Minibinder design against an alphaproteobacterial transcriptional regulator

The target was a transcriptional regulator from Alphaproteobacteria, possibly a single domain of it. Its site was mostly helical, with hydrophobic side chains lying among charged ones.

Target sequence: MADPLGFLIADISRLMRRRFDERARVLGVTRPQWRLMLALSRNEGANQGTLAELIDVEPITLCRMVDRLQESGLVERRADPADRRAWRIYLTDEARPLLDELRAVGADLFEIAMAGLNPAERDALSASLERVRDNLDQRTPSPQKAQANG

The starting binder, with 68 residues in three helices: SRARIARALFLGLFEYAKSLARTKEGREEARERAGDALWLMNQYEPTPSEEDEFVDFLRELRRREAED

Co-folded model of the target and the binder:
Amino acid sequence: MADPLGFLIADISRLMRRRFDERARVLGVTRPQWRLMLALSRNEGANQGTLAELIDVEPITLCRMVDRLQESGLVERRADPADRRAWRIYLTDEARPLLDELRAVGADLFEIAMAGLNPAERDALSASLERVRDNLDQRTPSPQKAQANG
Amino acid sequence: SRARIARALFLGLFEYAKSLARTKEGREEARERAGDALWLMNQYEPTPSEEDEFVDFLRELRRREAED
Repeated sequence: MADPLGFLIADISRLMRRRFDERARVLGVTRPQWRLMLALSRNEGANQGTLAELIDVEPITLCRMVDRLQESGLVERRADPADRRAWRIYLTDEARPLLDELRAVGADLFEIAMAGLNPAERDALSASLERVRDNLDQRTPSPQKAQANG
Repeated sequence: SRARIARALFLGLFEYAKSLARTKEGREEARERAGDALWLMNQYEPTPSEEDEFVDFLRELRRREAED
């Protein structure tokens, strides 16, 4: 049976992500575009195969996404010196201001979501969520290295 | 703070997604929740361990989908 708190966390997260999508589209950025841009911001120079895994899309879909961002001047492909059939993907300088705006949208959405909560209430919310996470982590045995029975 | 709440939501949603993924019936929803979790992870600075663990989960979801 699903945990009612788990449903609430999932709903909150989905609603915030939906609002982010709406705000990003005002900036001219679609969901595929910001997913790839955010992944690249932490994994610049990754090859297309790695990026496809990181954002959980098919390789052909990733290739199409990269094409669109390249056409917009937001990313560029460079040949992978270790694998002639692979490309490494980089954000361009033109992408940086847009990435900053996307991050600001995310921050603003958290402020909107917490409207009406004073600082003490926000602290209490954080502490309660952290305790819930800690209780779940403590119920799970310490993460032991998985013994691969391969 | 905002980062603390984003992290807590991410970790809770990640656990929820892992629970859904235990069955074939739950894997489609697990993928959707993982997409929302990915967005949350980008709203704070994850530790390398947090990011690696989540990426491994995404890889496992993809691997199992290929088997179906």

All structures came from modelling, and effects on binding were predicted from those interfaces rather than measured. Each round mutated the parent sequence, meaning the best binder up to that point.

Round 1 changed isoleucine 5 to leucine in the first helix, where Ile5 lay against target Phe110, Met114, Leu125 and Ser126. Predicted affinity rose, and the mutation was kept. Leu5 retained the hydrophobic partners but left Ser126, so its different branching may have suited this patch better.

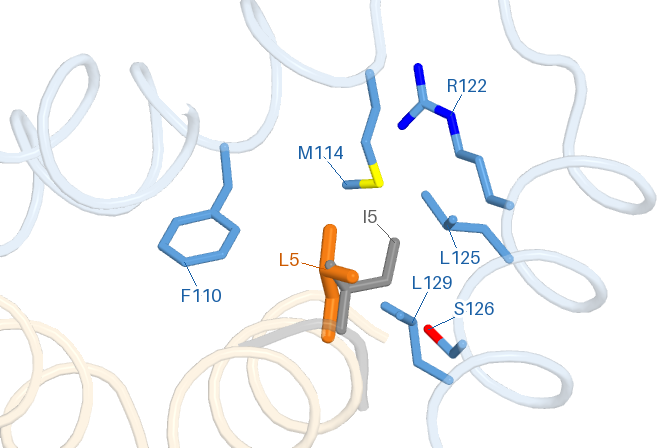
Isoleucine 5 to leucine near target Phe110, Met114 and Leu125, with the old side chain gray, the new one orange and target residues blue. Throughout, dashed lines are the polar contacts of just the one model drawn; the text goes by what most predictions agree on, which may be fewer bonds.

Round 2 mutated glutamate 15 to arginine, at a first-helix position with no stable target contact. The variant scored far below the parent sequence. It could not be placed reliably on the target, leaving no contacts to explain the effect of this charge reversal.

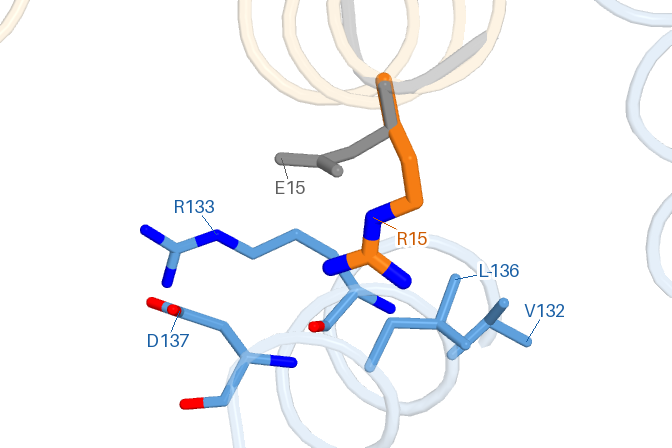
Glutamate 15 to arginine, overlaid on the parent pose near target Arg133, Leu136 and Asp137.

In round 3 the mutation was leucine 9 to alanine. Leu9, in the first helix, only grazed target residues including Ile9, Met16, Phe110 and Leu129. Predicted affinity fell steeply, and no dependable binding mode emerged. Leucine may have filled hydrophobic space that a methyl group could not.

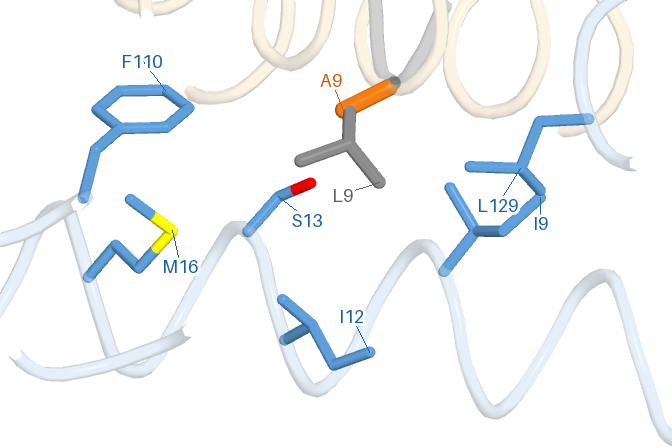
Leucine 9 to alanine, overlaid on the parent pose near target Ile9, Met16 and Phe110.

Round 4 combined leucine 5 to tyrosine, tyrosine 16 to phenylalanine, leucine 38 to isoleucine and arginine 59 to tyrosine. On the target, the old residues had met, respectively, the Phe110 patch, Gly6 and Ala10, Leu54 and Ile55, and Glu53 through a salt bridge. This set scored far below the parent sequence, with no trustworthy placement. Crowding by Tyr5 or removal of the salt bridge could have contributed.

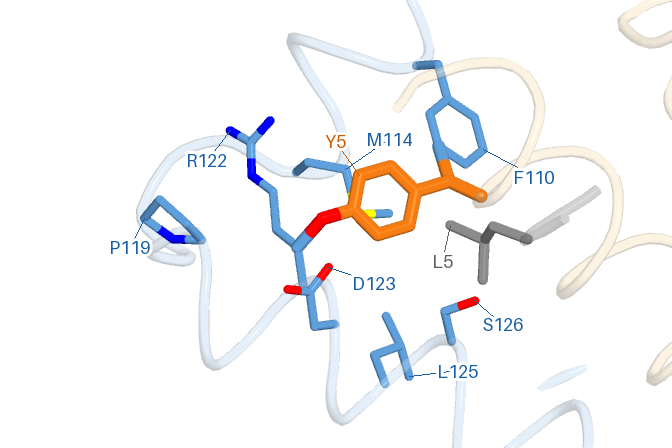
Leucine 5 to tyrosine beside target Phe110, Met114 and Leu125.

Round 5 paired tryptophan 39 to phenylalanine with proline 46 to isoleucine. Trp39, in the second helix, rested against target Met16, Arg17, Phe20, Trp34 and Phe110, while loop residue Pro46 met target Arg42. Predicted affinity dropped sharply, and the pose was uncertain. The smaller ring or a more flexible loop might have been responsible.

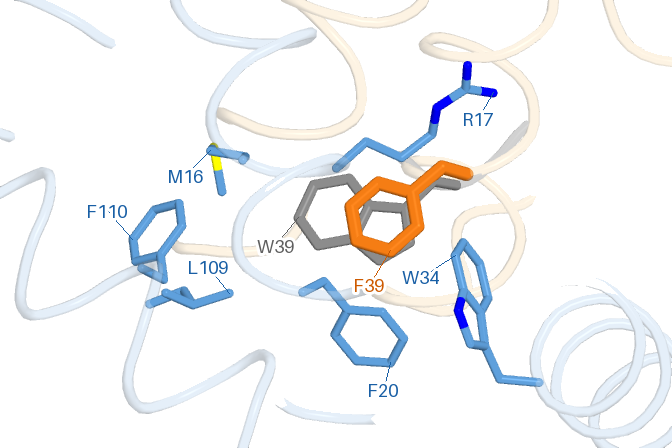
Tryptophan 39 to phenylalanine among target Met16, Phe20 and Trp34.

Round 6 tried alanine 6 to leucine and arginine 31 to methionine. Ala6 sat against target Phe110, and Arg31 formed a salt bridge with target Asp56. A large fall in predicted affinity followed, without a reliable complex. Added bulk in a tight space and loss of the charge pair were both plausible causes.

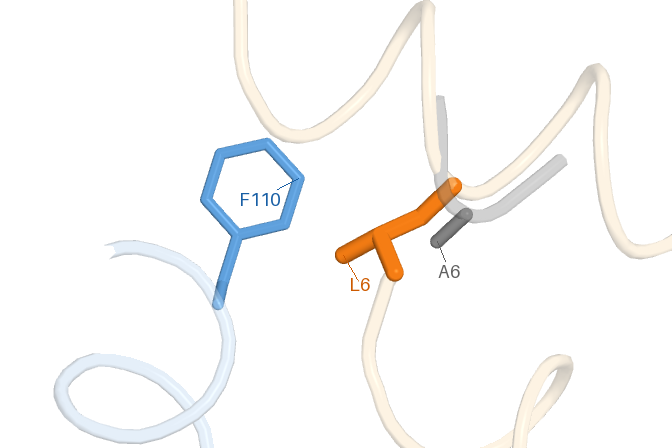
Alanine 6 to leucine beside target Phe110.

Round 7 brought together leucine 5 to isoleucine, tryptophan 39 to phenylalanine, asparagine 42 to serine and glutamate 51 to glutamine. Leu5 and Trp39 both touched target Phe110, while target Arg42 made a hydrogen bond with binder Asn42 and a salt bridge with binder Glu51. The variant scored below the parent sequence. Phe39 no longer reached target Phe110, and both polar links disappeared, although binder Glu45 now paired with target Arg42. These losses probably added to the cost of reversing round 1.

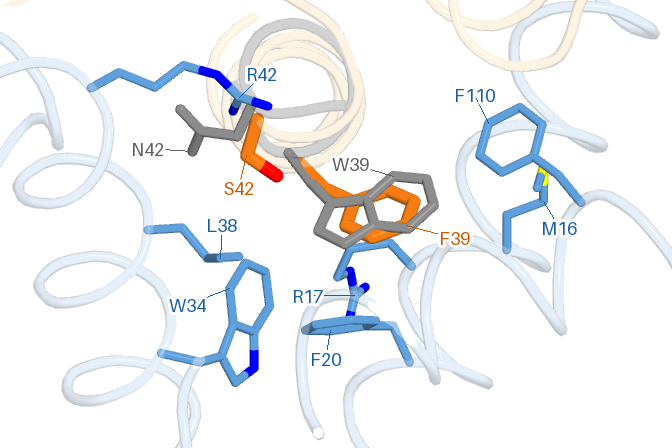
Tryptophan 39 to phenylalanine and asparagine 42 to serine near target Trp34, Leu38 and Arg42.

Round 8 introduced leucine 5 to lysine, alanine 8 to glutamate, tyrosine 16 to lysine and arginine 59 to lysine. The old residues' target partners included Met114, Leu129, Ala10 and Glu53, in that order. Predicted affinity fell heavily, and the binder found no convincing position. Putting charges on the first helix's hydrophobic face was a likely cause, since burying a charge strips away its water.

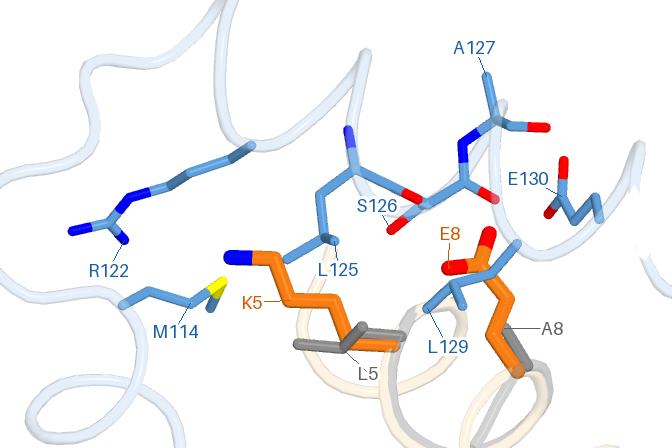
Leucine 5 to lysine and alanine 8 to glutamate, overlaid on the parent pose near target Met114, Leu125 and Leu129.

Round 9 joined leucine 38 to alanine with tryptophan 39 to phenylalanine, asparagine 42 to serine and glutamate 51 to glutamine. Binder Leu38 had covered target Leu54 and Ile55, and the others had engaged target residues including Trp34 and Arg42. The result was far below the parent sequence, with its placement unresolved. Shrinking several neighbouring side chains may have taken too much surface from the second helix.

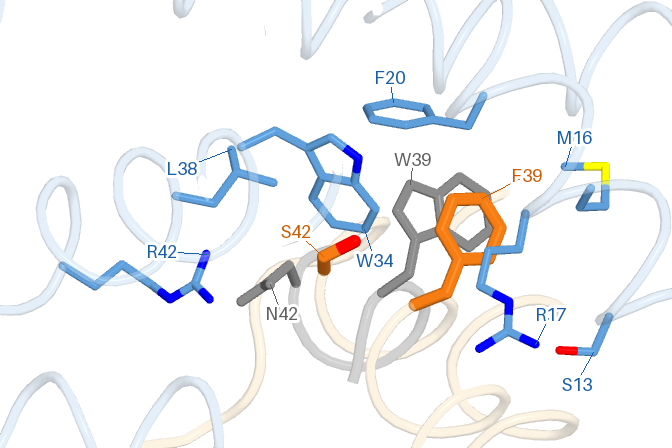
Tryptophan 39 to phenylalanine and asparagine 42 to serine beside target Phe20, Trp34 and Arg42.

Round 10 comprised leucine 9 to asparagine, arginine 31 to lysine, glutamate 51 to tyrosine and arginine 59 to lysine. Leu9 bordered mostly hydrophobic target surface, and the others formed salt bridges with target Asp56, Arg42 and Glu53, respectively. Predicted affinity fell a long way, and no pose was dependable. As in round 3, losing Leu9 may have mattered, though the salt bridges could also have suffered.

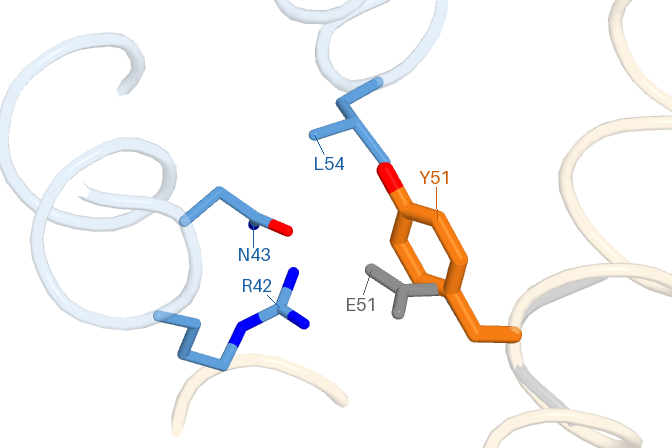
Glutamate 51 to tyrosine, overlaid on the parent pose near target Arg42, Asn43 and Leu54.

Round 11 combined arginine 2 to tyrosine, glycine 12 to leucine, glutamate 15 to arginine and valine 55 to isoleucine. Arg2 lay against target Ala107 and Phe110, Gly12 brushed target Ile9, Glu15 had no lasting partner, and Val55 skimmed target Glu53 and Leu54. The variant scored above the parent sequence and replaced it.

Tyr2 kept the old contacts and added a hydrogen bond to target Glu111. Leu12 reached target Ile9, Leu129 and Arg133, and Ile55 settled against target Leu54. Arg15 met target Leu136, despite the nearby positive charge of target Arg139. Leucine in place of glycine plausibly filled a gap and steadied the helix, but no mutation could be credited alone. Given round 2, the effect of Arg15 apparently depended on the other mutations or was outweighed by them.

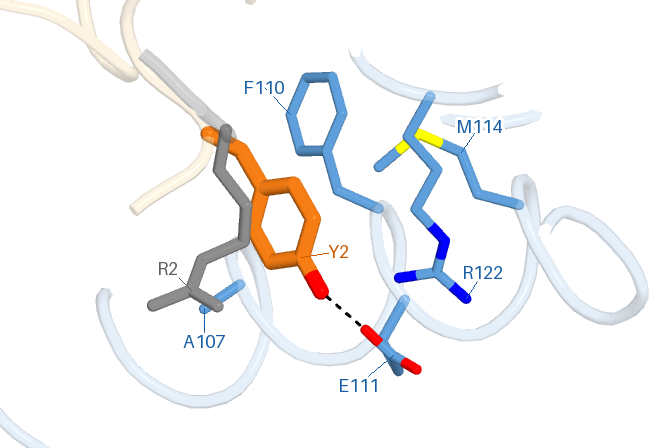
Arginine 2 to tyrosine near target Ala107, Phe110 and Glu111.

Round 12 tested tyrosine 2 to arginine, glutamate 28 to arginine, leucine 38 to alanine and methionine 41 to alanine. Tyr2 bonded to target Glu111, Glu28 had no stable target contact, Leu38 touched target Ile55, and Met41 grazed target Arg42. Predicted affinity fell sharply. Arg2 lacked the hydrogen bond and Ala38 lost contact with the target, either of which could have contributed.

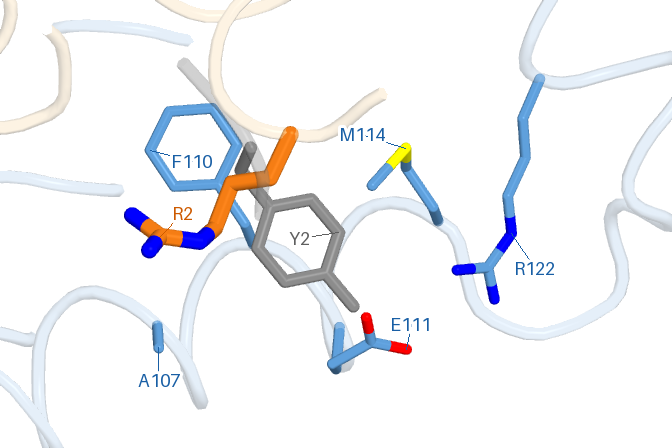
Tyrosine 2 to arginine near target Ala107, Phe110 and Glu111.

In round 13 the mutations were alanine 8 to valine, arginine 15 to leucine, glutamate 51 to histidine and leucine 58 to arginine. The first three had engaged target Leu129, Leu136 and Arg42, respectively, while Leu58 brushed target Glu53, Leu54 and Asp56. This variant scored far below the parent sequence. Arg58 paired with target Asp56 but approached the positive target Arg35, and binder positions 31 and 51 lost their salt bridges. The new charge pair probably did not repay those costs.

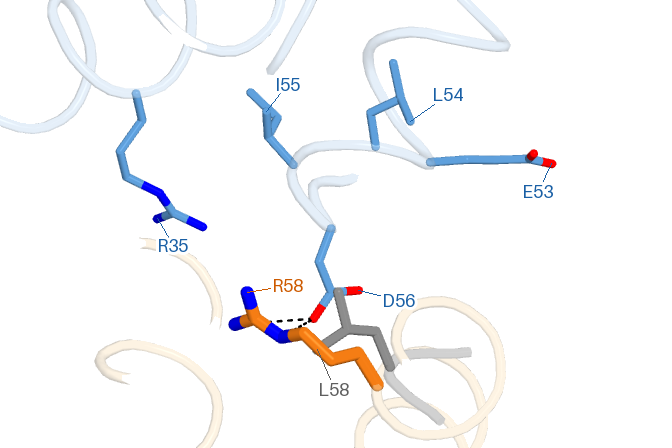
Leucine 58 to arginine near target Arg35 and Asp56.

Round 14 changed arginine 33 to tryptophan and glutamate 51 to phenylalanine. Arg33 touched target Ala10 near the like-charged target Arg14, and Glu51 paired with target Arg42. Predicted affinity dropped steeply. Trp33 still met target Ala10, while Phe51 lay against target Arg42 and Asn43. Losing the salt bridge may have outweighed any relief from repulsion.

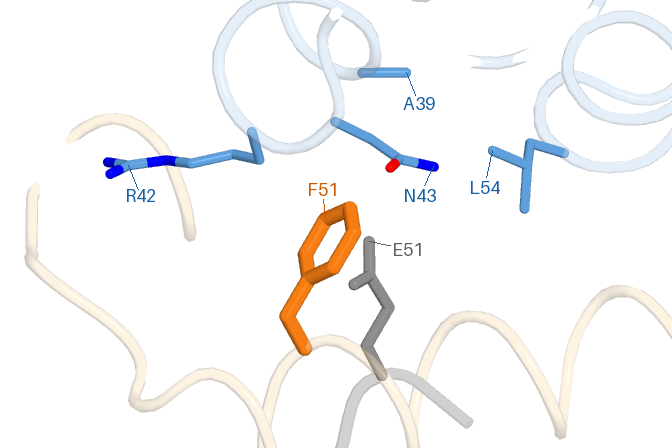
Glutamate 51 to phenylalanine beside target Arg42 and Asn43.

Round 15 paired alanine 6 to lysine with leucine 13 to valine, at first-helix positions touching target Phe110 and Ala10, respectively. The pair scored far below the parent sequence. Lys6 stayed against target Phe110, but Val13 only skimmed target Ile9 and Ser13. A long, charged chain in alanine's place or valine's shorter reach could explain the fall.

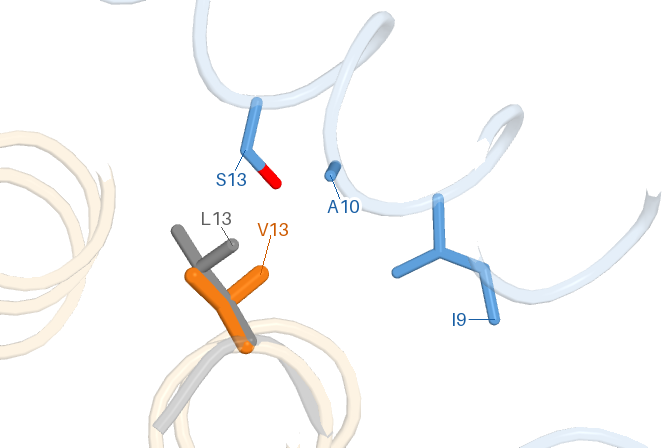
Leucine 13 to valine near target Ile9, Ala10 and Ser13.

Round 16 mutated phenylalanine 14 to leucine and glutamine 43 to phenylalanine. Phe14 had no lasting target contact, and Gln43, in the second helix, touched target Phe110. Predicted affinity rose, and both mutations were kept. Leu14 also lacked a target partner, whereas Phe43 fitted against target Phe20, Gly106 and Phe110, and binder Trp39 gave up its contact with the last of these. Extending the aromatic cluster was a likely benefit, though the mutations were not tested separately.

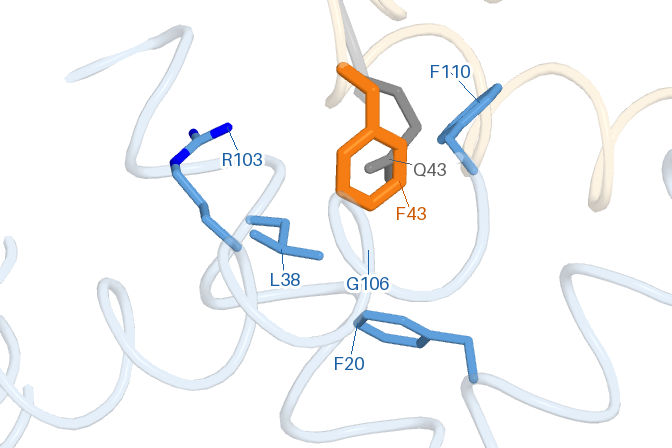
Glutamine 43 to phenylalanine among target Phe20, Gly106 and Phe110.

The round 16 design was the best overall and scored far above the start. It carried Tyr2, Leu5, Leu12, Leu14, Arg15, Phe43 and Ile55.

Final sequence: SYARLARALFLLLLRYAKSLARTKEGREEARERAGDALWLMNFYEPTPSEEDEFIDFLRELRRREAED

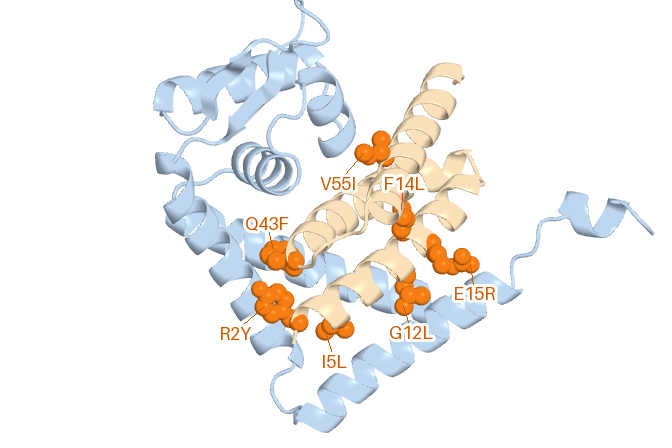
The final complex, with the target pale blue, the binder pale orange and side chains that differ from the start as orange spheres.

The predictions favored a largely hydrophobic face on the binder's first helix, with leucines at 5, 9, 12 and 13, alanines at 6 and 8, and tyrosines at 2 and 16, covering target Ile9, Ala10, Phe110, Met114 and Leu129. On the second helix they favored Leu38 against target Leu54 and Ile55, and the large aromatics Trp39 and Phe43 around target Phe20. The preferred polar links ran from binder Asn42 and Glu51 to target Arg42, and from binder arginines 31, 59 and 62 to target Glu53 and Asp56. Mostly on the evidence of combined mutations, the predictions argued against shrinking the hydrophobic anchors, putting charges into the nonpolar face and trading salt bridges for neutral packing.